How can a binder grip a surface where greasy side chains lie between charged ones? This site on a DUF4406 domain-containing protein from Rhodovirinae mixes methionines and other nonpolar residues with glutamates and an arginine, across helices and a loop. Burying hydrocarbon is generally favorable, whereas burying an unpaired charge is costly.

Target sequence: MSEHDSSELFYIAGPMSGHADHNAPALYKAEETLIASGIPSKNIFNPIRHEGSLMVQQGLVRDQQEAYRMCMAIDCDWICKHATAMFMLRGWERSPGAKAEHALAVCLGIRILYE

Starting 94-residue minibinder: RRFLRFRLKPSKRGIRTLSDVYRFIRERGLERGEEDASDEELEDLARALLANFVSPEAALLFARRMFRGSPETRERFERIFERVVEELEREEAQ

The predicted pose of the binder on its target:
């Protein structure tokens, strides 16, 4: 049974830093869950997929703090401009980035769903 | 190829940090071919990438992914990037 309007634009929020694999399996699983519920893949923003995240995952940059700031800027820009819904993964409460994104969603009136 | 320290000239357009690089590309839609960049601007971008990435190979991998939506810009950038790397390597050999 569909729980979501297929026109919604979903941001996936969850812990990434502090995990050896950047929590990629959980982020991809969340994406699969949204797709299975009827959300087109083009309507899902998964932060593990953009070029900034790939830089960090692959160890390409010298300054990790600069890379983190850039990734946060990319993610927050998309949330502010496009997101209509946010899907929170388990563990988000212990992630500084996911907590910030959650607060942003509350501030902007973005619909929030929890894993 | 060793790349930890390059002697880099100051950027004429203020493209120095990862944030500068991303802003330059995204604000102009270069990754989607929405605006064109001059050879001079692409050279500034190449130098900024070389300053911030662990190796020329790492910088090029990032650039190829950033420009995947604009093959023409990617090809121009790659030629310019290769030239810049060759110039820097010659300068270090002296």
């Amino acid at each position: 049974m569909s729980e979501h309007d297929s026109s919604e634009l979903f941001y996936i929020a969850g812990p990434m830093s502090g995990h050896a694999d950047h929590n990629a399996p959980a982020l991809y699983k969340a994406e699969e869950t949204l797709i299975a519920s009827g959300i087109p893949s083009k309507n899902i923003f998964n932060p593990i997929r953009h070029e900034g995240s790939l830089m960090v995952q692959q160890g390409l940059v010298r300054d990790q703090q600069e890379a983190y700031r850039m990734c946060m800027a990319i993610d927050c820009d998309w949330i502010c401009k496009h997101a209509t819904a946010m899907f929170m993964l388990r563990g988000w409460e212990r992630s500084p980035g996911a907590k910030a994104e959650h607060a942003l969603a509350v501030c902007l009136g973005i619909r929030i769903l929890y894993e | 190829r060793r790349f930890l320290r390059f002697r880099l000239k100051p950027s004429k357009r203020g493209i120095r940090t990862l944030s500068d690089v991303y802003r330059f590309i995204r604000e102009r839609g270069l990754e989607r071919g929405e605006e064109d960049a001059s050879d001079e601007e692409l050279e500034d971008l190449a130098r900024a990438l070389l300053a911030n990435f662990v190796s020329p190979e790492a910088a090029l991998l990032f650039a190829r992914r950033m420009f995947r939506g604009s093959p023409e810009t990617r090809e121009r950038f790659e030629r310019i990037f290769e030239r810049v790397v060759e110039e820097l390597e010659r300068e270090e050999a002296q």

Every structure and binding effect here is computed rather than measured, so read each as a prediction. Each candidate alters the current lead, initially the starting design. Residues belong to the binder unless labelled as the target's.

## Candidate 1

Problem: Phe62 in helix 4 rests against target Glu51 and Met55; Phe3 has no stable contact. Is the p.Phe3Tyr, p.Phe62Met variant predicted to bind worse than the current lead?

Solution: No, better, and both substitutions carry forward. Met62 keeps both contacts and adds target Leu54, while Tyr3 makes none. The wider coverage may help, though neither substitution is tested alone.

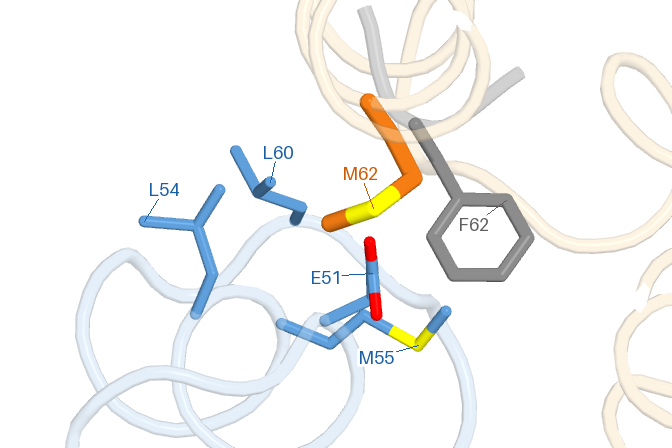
The p.Phe62Met substitution (old side chain gray, new orange) beside target Glu51, Leu54 and Met55 (blue). Throughout, dashed lines are the polar contacts of just the one model drawn; the discussion ignores those that don't recur across predictions.

## Candidate 2

Problem: Ser19 grazes target Glu66 and Met70, Tyr22 meets target Ile74, Phe53 covers target Met55, Leu60 and Val61, and Arg65 meets target Leu54. After p.Ser19Glu, p.Tyr22Arg, p.Phe53Gln and p.Arg65Ile, does predicted binding go down?

Solution: Yes, sharply. No reliable pose emerges; replacing two aromatic rings with polar groups probably sacrifices nonpolar packing.

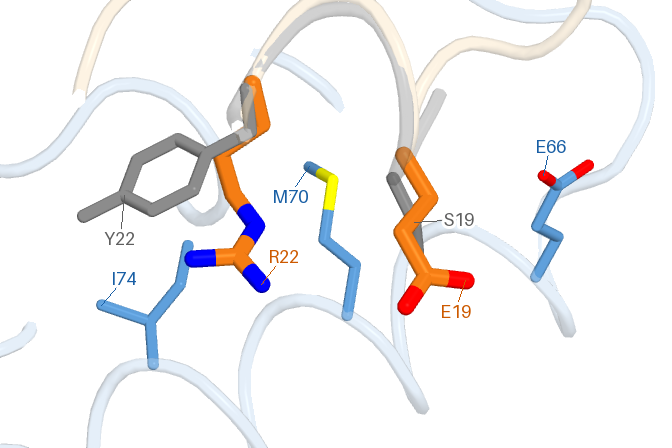
The p.Tyr22Arg and p.Ser19Glu substitutions, overlaid on the earlier pose, with target Glu66, Met70 and Ile74.

## Candidate 3

Problem: Leu18 in helix 2 nestles among target Val61, Glu66, Ala67 and Met70; Asn52 shares a backbone hydrogen bond with target Arg62. What do p.Leu18Met and p.Asn52Asp do to the complex's modelled strength?

Solution: They weaken it greatly, leaving the binder's placement uncertain. Lost branching at 18 or new charge at 52 could be responsible.

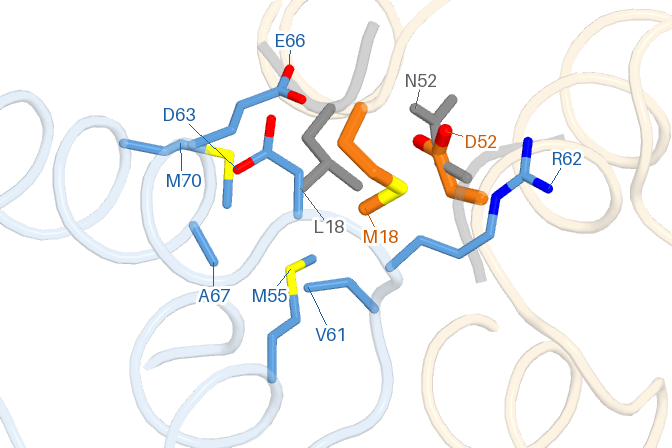
The p.Leu18Met and p.Asn52Asp substitutions, overlaid on the earlier pose, with target Val61, Arg62 and Met70.

## Candidate 4

Problem: Leu18 and, lightly, Ser19 touch the patch around target Glu66 and Met70. Loop residue Val54 lies along target Leu60, Val61 and Arg62; Arg26 has no lasting contact. Is the p.Leu18Lys, p.Ser19Thr, p.Arg26Glu, p.Val54Leu variant expected to bind worse?

Solution: Yes, far worse. No dependable arrangement appears, and burying lysine's charge at 18 is one plausible cause.

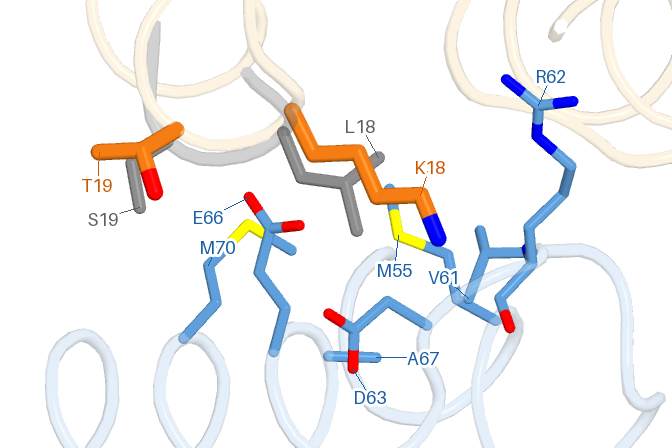
The p.Leu18Lys and p.Ser19Thr substitutions, overlaid on the earlier pose, with target Val61, Glu66 and Met70.

## Candidate 5

Problem: Tyr22 meets target Ile74, and Val54 hugs the target loop; Phe6 and Glu31 lack stable contacts. After p.Phe6Tyr, p.Tyr22Phe, p.Glu31Asp and p.Val54Ile, does computed binding fall?

Solution: Yes, it falls. Yet Ile54 keeps valine's contacts, and Phe22 adds target Glu51, Met55 and Met70. The contacts do not explain the loss.

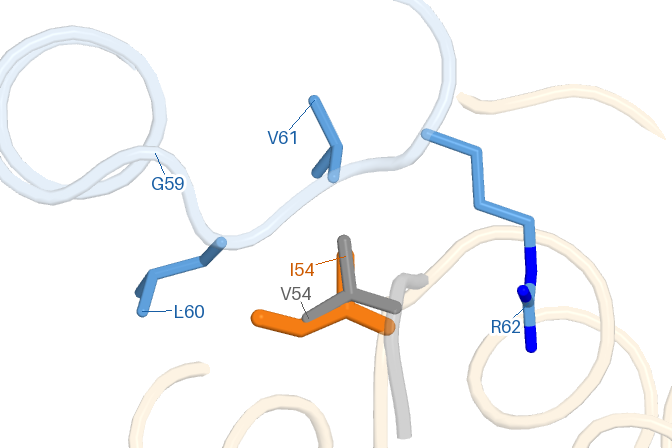
The p.Val54Ile substitution beside target Leu60, Val61 and Arg62.

## Candidate 6

Problem: Ser19 brushes target Glu66 and Met70; Met62 spans target Glu51, Leu54 and Met55. What do p.Ser19Arg and p.Met62Tyr do to predicted affinity?

Solution: They weaken it. Arg19 only skims the target, Tyr62 retains just target Met55, and Leu61 loses its packing against target Leu60. Tyrosine's hydroxyl may suit this largely nonpolar patch poorly.

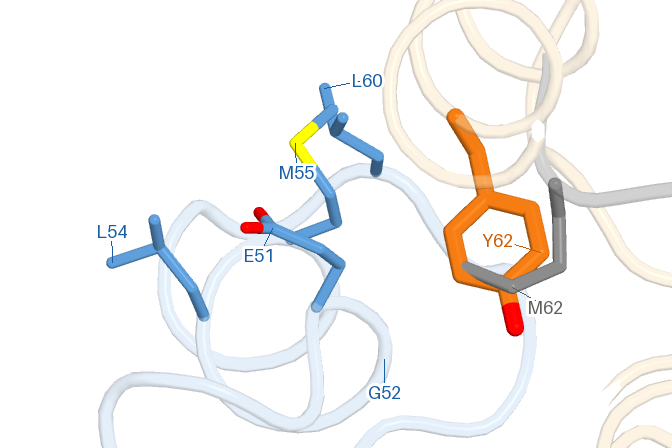
The p.Met62Tyr substitution beside target Glu51, Leu54 and Met55.

## Candidate 7

Problem: Met66 leans on target Glu51 and Tyr22 on target Ile74; Ser19 makes glancing contact, and Arg16 nothing steady. Is the p.Arg16Lys, p.Ser19Ala, p.Tyr22Phe, p.Met66Lys variant predicted to bind worse?

Solution: Yes, much worse. Lys66 could in principle pair with target Glu51, but no trustworthy pose supports that, and the cause remains unresolved.

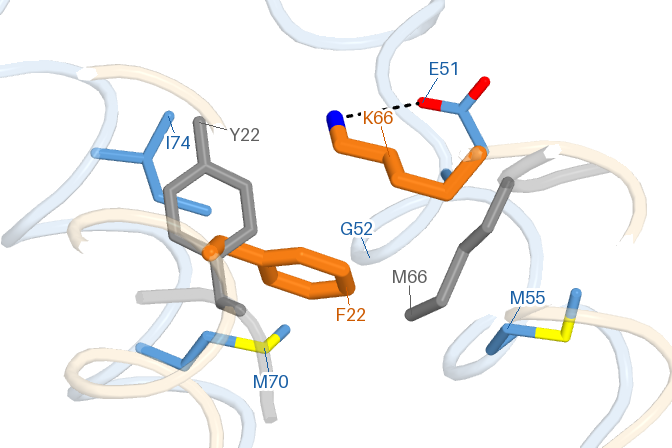
The p.Tyr22Phe and p.Met66Lys substitutions with target Glu51, Met70 and Ile74.

## Candidate 8

Problem: In helix 4, Ala58 touches target Leu60, and Met62 covers target Glu51, Leu54 and Met55. After p.Ala58Glu and p.Met62Leu, does modelled binding drop?

Solution: Yes, steeply, with no convincing placement. A carboxylate pressed against target Leu60 is a likely liability, although Leu62 may also fit badly.

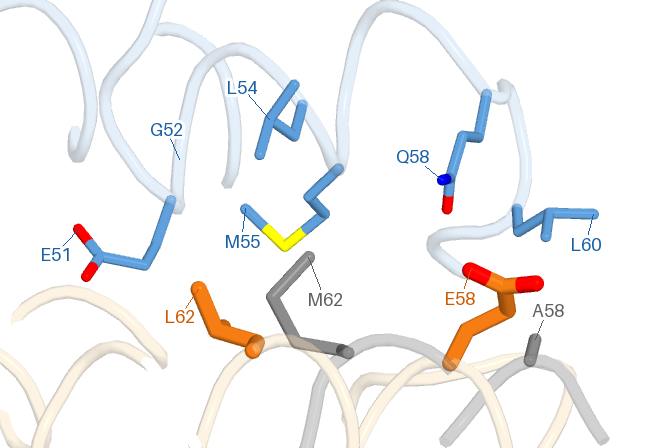
The p.Met62Leu and p.Ala58Glu substitutions with target Leu54, Met55 and Leu60.

## Candidate 9

Problem: Leu61 contacts target Leu60, and Met62 target Glu51, Leu54 and Met55; Leu8 and Gly69 lack lasting contacts. What do p.Leu8Ala, p.Leu61Glu, p.Met62Phe and p.Gly69Ala do to the complex's computed strength?

Solution: They weaken it. Glu61 merely grazes target Met55 and Leu60, and Phe62 misses target Leu54. Thinner nonpolar coverage probably contributes.

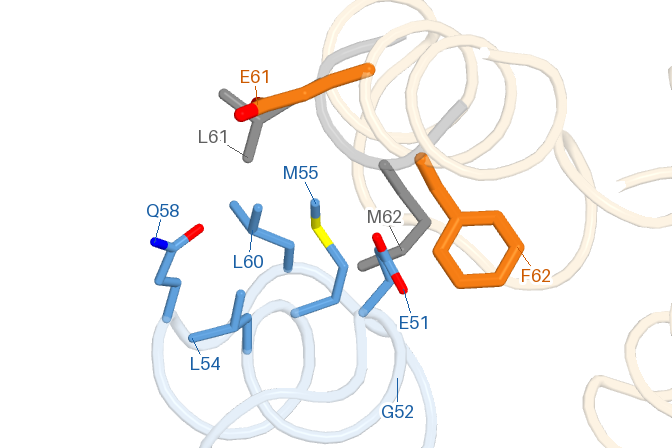
The p.Met62Phe and p.Leu61Glu substitutions with target Leu54, Met55 and Leu60.

## Candidate 10

Problem: Leu18 sits against target Val61, Glu66, Ala67 and Met70, with a backbone hydrogen bond to that glutamate; Met66 touches target Glu51. Is the p.Leu18Ile, p.Met66Ile variant expected to bind worse?

Solution: No, better, and it becomes the current lead. Ile18 loses the hydrogen bond but adds target Met55 to its packing. Ile66 makes no stable contact, while Ile25 now meets target Glu51. Branching nearer the backbone may suit position 18, though either substitution could supply the gain.

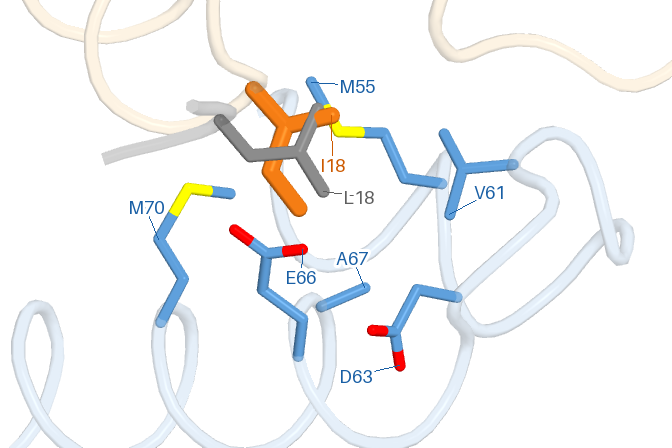
The p.Leu18Ile substitution among target Met55, Val61, Ala67 and Met70.

## Candidate 11

Problem: Tyr22 now touches target Glu51, Met70 and Ile74; Val54 lies against the target loop, bonding backbone to backbone with target Leu60. After p.Tyr22Leu and p.Val54Trp, does predicted binding decline?

Solution: Yes, severely, and the pose is uncertain. Bulky tryptophan may prevent the backbones from pairing, or leucine may cover too little at 22.

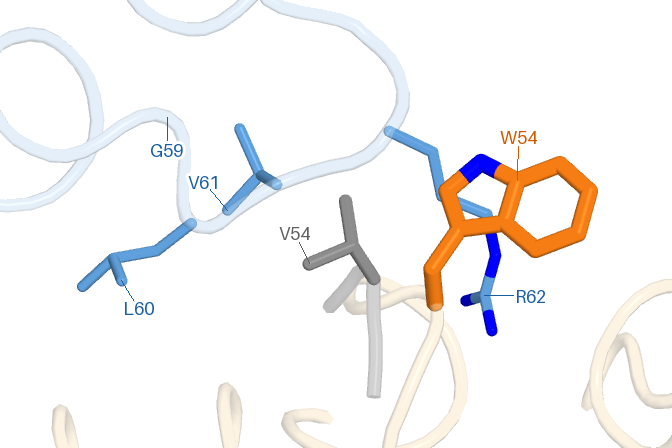
The p.Val54Trp substitution, overlaid on the earlier pose, with target Leu60, Val61 and Arg62.

## Candidate 12

Problem: Met62 still spans target Glu51, Leu54 and Met55; Tyr3, Ile66 and Gly69 have no stable contacts. What do p.Tyr3Phe, p.Met62Phe, p.Ile66Met and p.Gly69Lys do to modelled affinity?

Solution: They weaken it greatly, with no reliable contacts to explain why. This is the starting design plus Ile18 and Lys69, suggesting that the lysine hurts or that Ile18 depends on the other adopted substitutions.

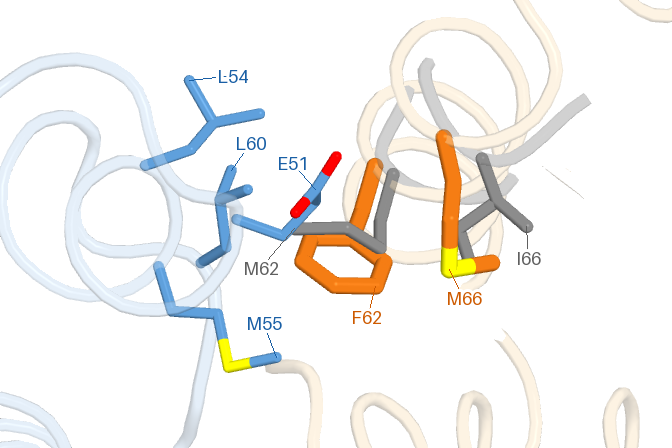
The p.Met62Phe and p.Ile66Met substitutions, overlaid on the earlier pose, with target Glu51, Leu54 and Met55.

## Candidate 13

Problem: Ser19 meets target Met70, Phe53 covers target Met55, Leu60 and Val61, and Leu61 skims target Leu54, Gln58 and Leu60. Arg65 touches target Glu51 and Leu54 and hydrogen-bonds to target Arg49's backbone. Is the p.Ser19Ala, p.Phe53Tyr, p.Leu61Ala, p.Arg65Leu variant predicted to bind worse?

Solution: Yes, far worse, without a credible pose. Burying a hydroxyl at 53 or losing arginine's hydrogen bond could contribute.

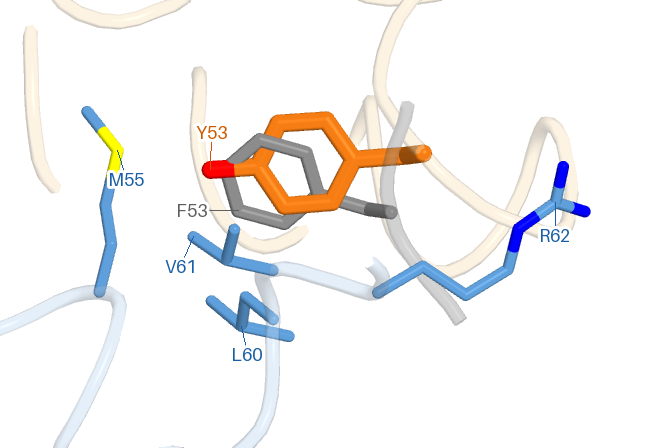
The p.Phe53Tyr substitution beside target Met55, Leu60 and Val61.

## Candidate 14

Problem: Ile18 fills the hollow lined by target Met55, Val61, Glu66, Ala67 and Met70; Ile25 touches target Glu51. After p.Ile18Asn and p.Ile25Leu, does computed binding go down?

Solution: Yes, a long way, and placement becomes unreliable. A polar amide in this greasy hollow seems a likelier cause than the conservative change at 25.

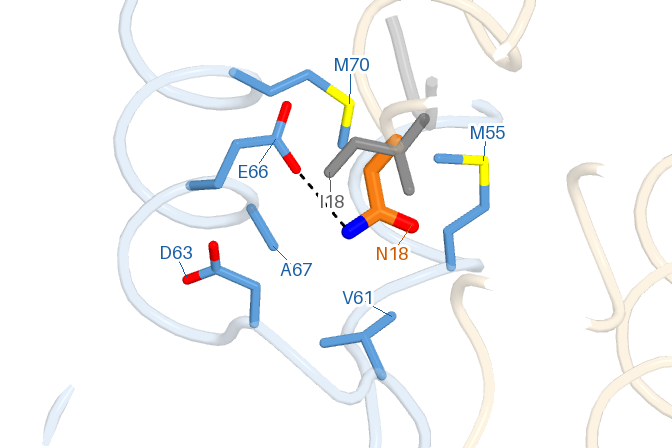
The p.Ile18Asn substitution among target Met55, Val61, Ala67 and Met70.

## Candidate 15

Problem: Met62 contacts target Glu51, Leu54 and Met55; Arg26, Glu31 and Gly69 have no steady partners. What do p.Arg26Gln, p.Glu31Ala, p.Met62Phe and p.Gly69Glu do to the complex's predicted strength?

Solution: They strengthen it, and all four carry forward. Phe62 keeps methionine's contacts and adds target Leu60. Gln26 and Ala31 brush target Glu51, while Tyr22 loses target Met70. Removing Glu31 may ease repulsion from target Glu51. Since Phe62 also appears in losing candidates, its value probably depends on its surroundings.

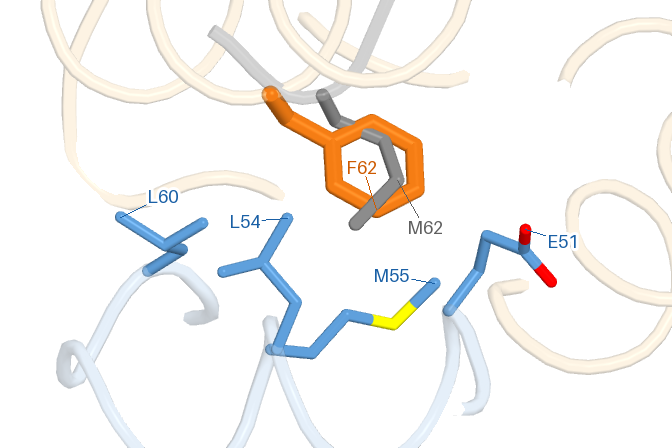
The p.Met62Phe substitution beside target Glu51, Leu54, Met55 and Leu60.

## Candidate 16

Problem: Ile18 occupies its hollow, Tyr22 meets target Ile74, Ala51's backbone bonds to target Arg62, and Phe62 covers target Glu51, Leu54, Met55 and Leu60. Is the p.Ile18Phe, p.Tyr22Ile, p.Ala51Tyr, p.Phe62Tyr variant expected to bind worse?

Solution: Yes, much worse. No dependable pose emerges; three enlarged side chains may crowd the interface.

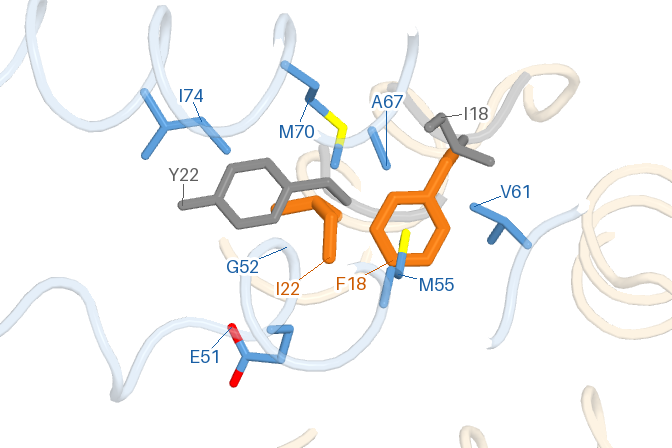
The p.Ile18Phe and p.Tyr22Ile substitutions, overlaid on the earlier pose, with target Met55, Met70 and Ile74.

## Candidate 17

Problem: Tyr22 touches target Ile74, and Phe53 lies on target Met55, Leu60 and Val61. After p.Tyr22Met and p.Phe53Tyr, does modelled binding fall?

Solution: Yes, sharply. Tyr53 keeps phenylalanine's contacts, but Met22 trades target Ile74 for target Glu51, Gly52, Met55 and Met70. Although Val21 and Ala31 gain packing, Val54 loses target Val61, and Phe62 loses target Glu51 and Leu60. Either substitution may shift the binder enough to loosen its fit.

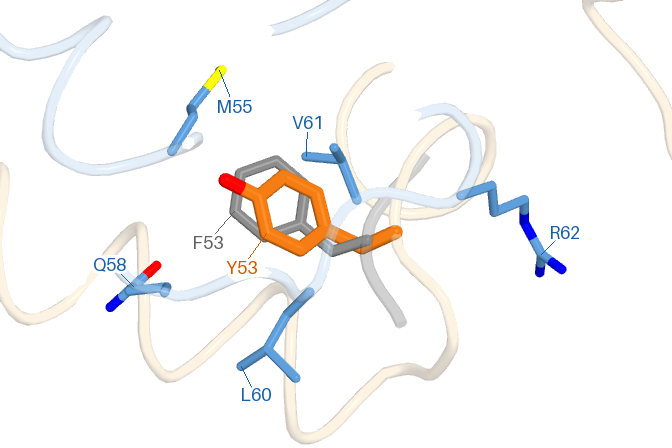
The p.Phe53Tyr substitution with target Met55, Leu60, Val61 and Arg62.

## What this target wants

Candidate 15 is the best overall, predicted to bind far better than the start. It carries p.Phe3Tyr, p.Leu18Ile, p.Arg26Gln, p.Glu31Ala, p.Met66Ile and p.Gly69Glu, with position 62 back at phenylalanine.

Final sequence: RRYLRFRLKPSKRGIRTISDVYRFIQERGLARGEEDASDEELEDLARALLANFVSPEAALLFARRIFRESPETRERFERIFERVVEELEREEAQ

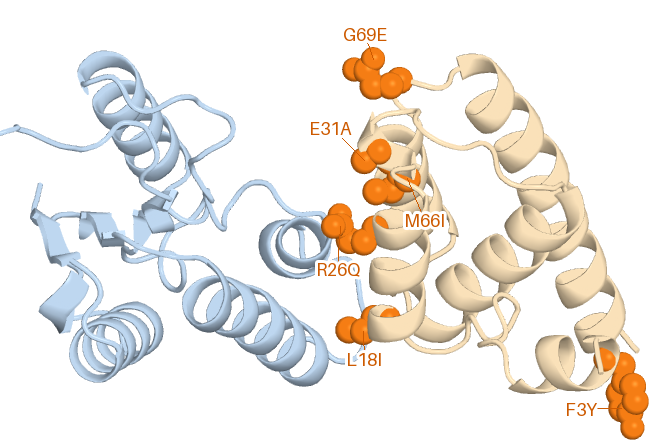
The final complex, with the target pale blue, the binder pale orange and side chains differing from the start as orange spheres.

The predictions favor nonpolar packing around target Met55, Leu60 and Val61, secured by hydrogen bonds from the backbone of binder residues 50 to 54 to target Leu60 and Arg62. They favor a branched aliphatic residue at 18, tyrosine at 22 reaching target Ile74, phenylalanine at 53 and compact valine at 54. Helix 4 fares best with small Ala58, nonpolar Leu61, Arg65, and a phenylalanine or methionine at 62 that reaches target Leu54.

The predictions disfavor polar residues at 18 and 53, extra bulk at 54, carboxylates at 58 and 61, and tyrosine at 62. Because every candidate combines substitutions, each of these preferences remains an inference.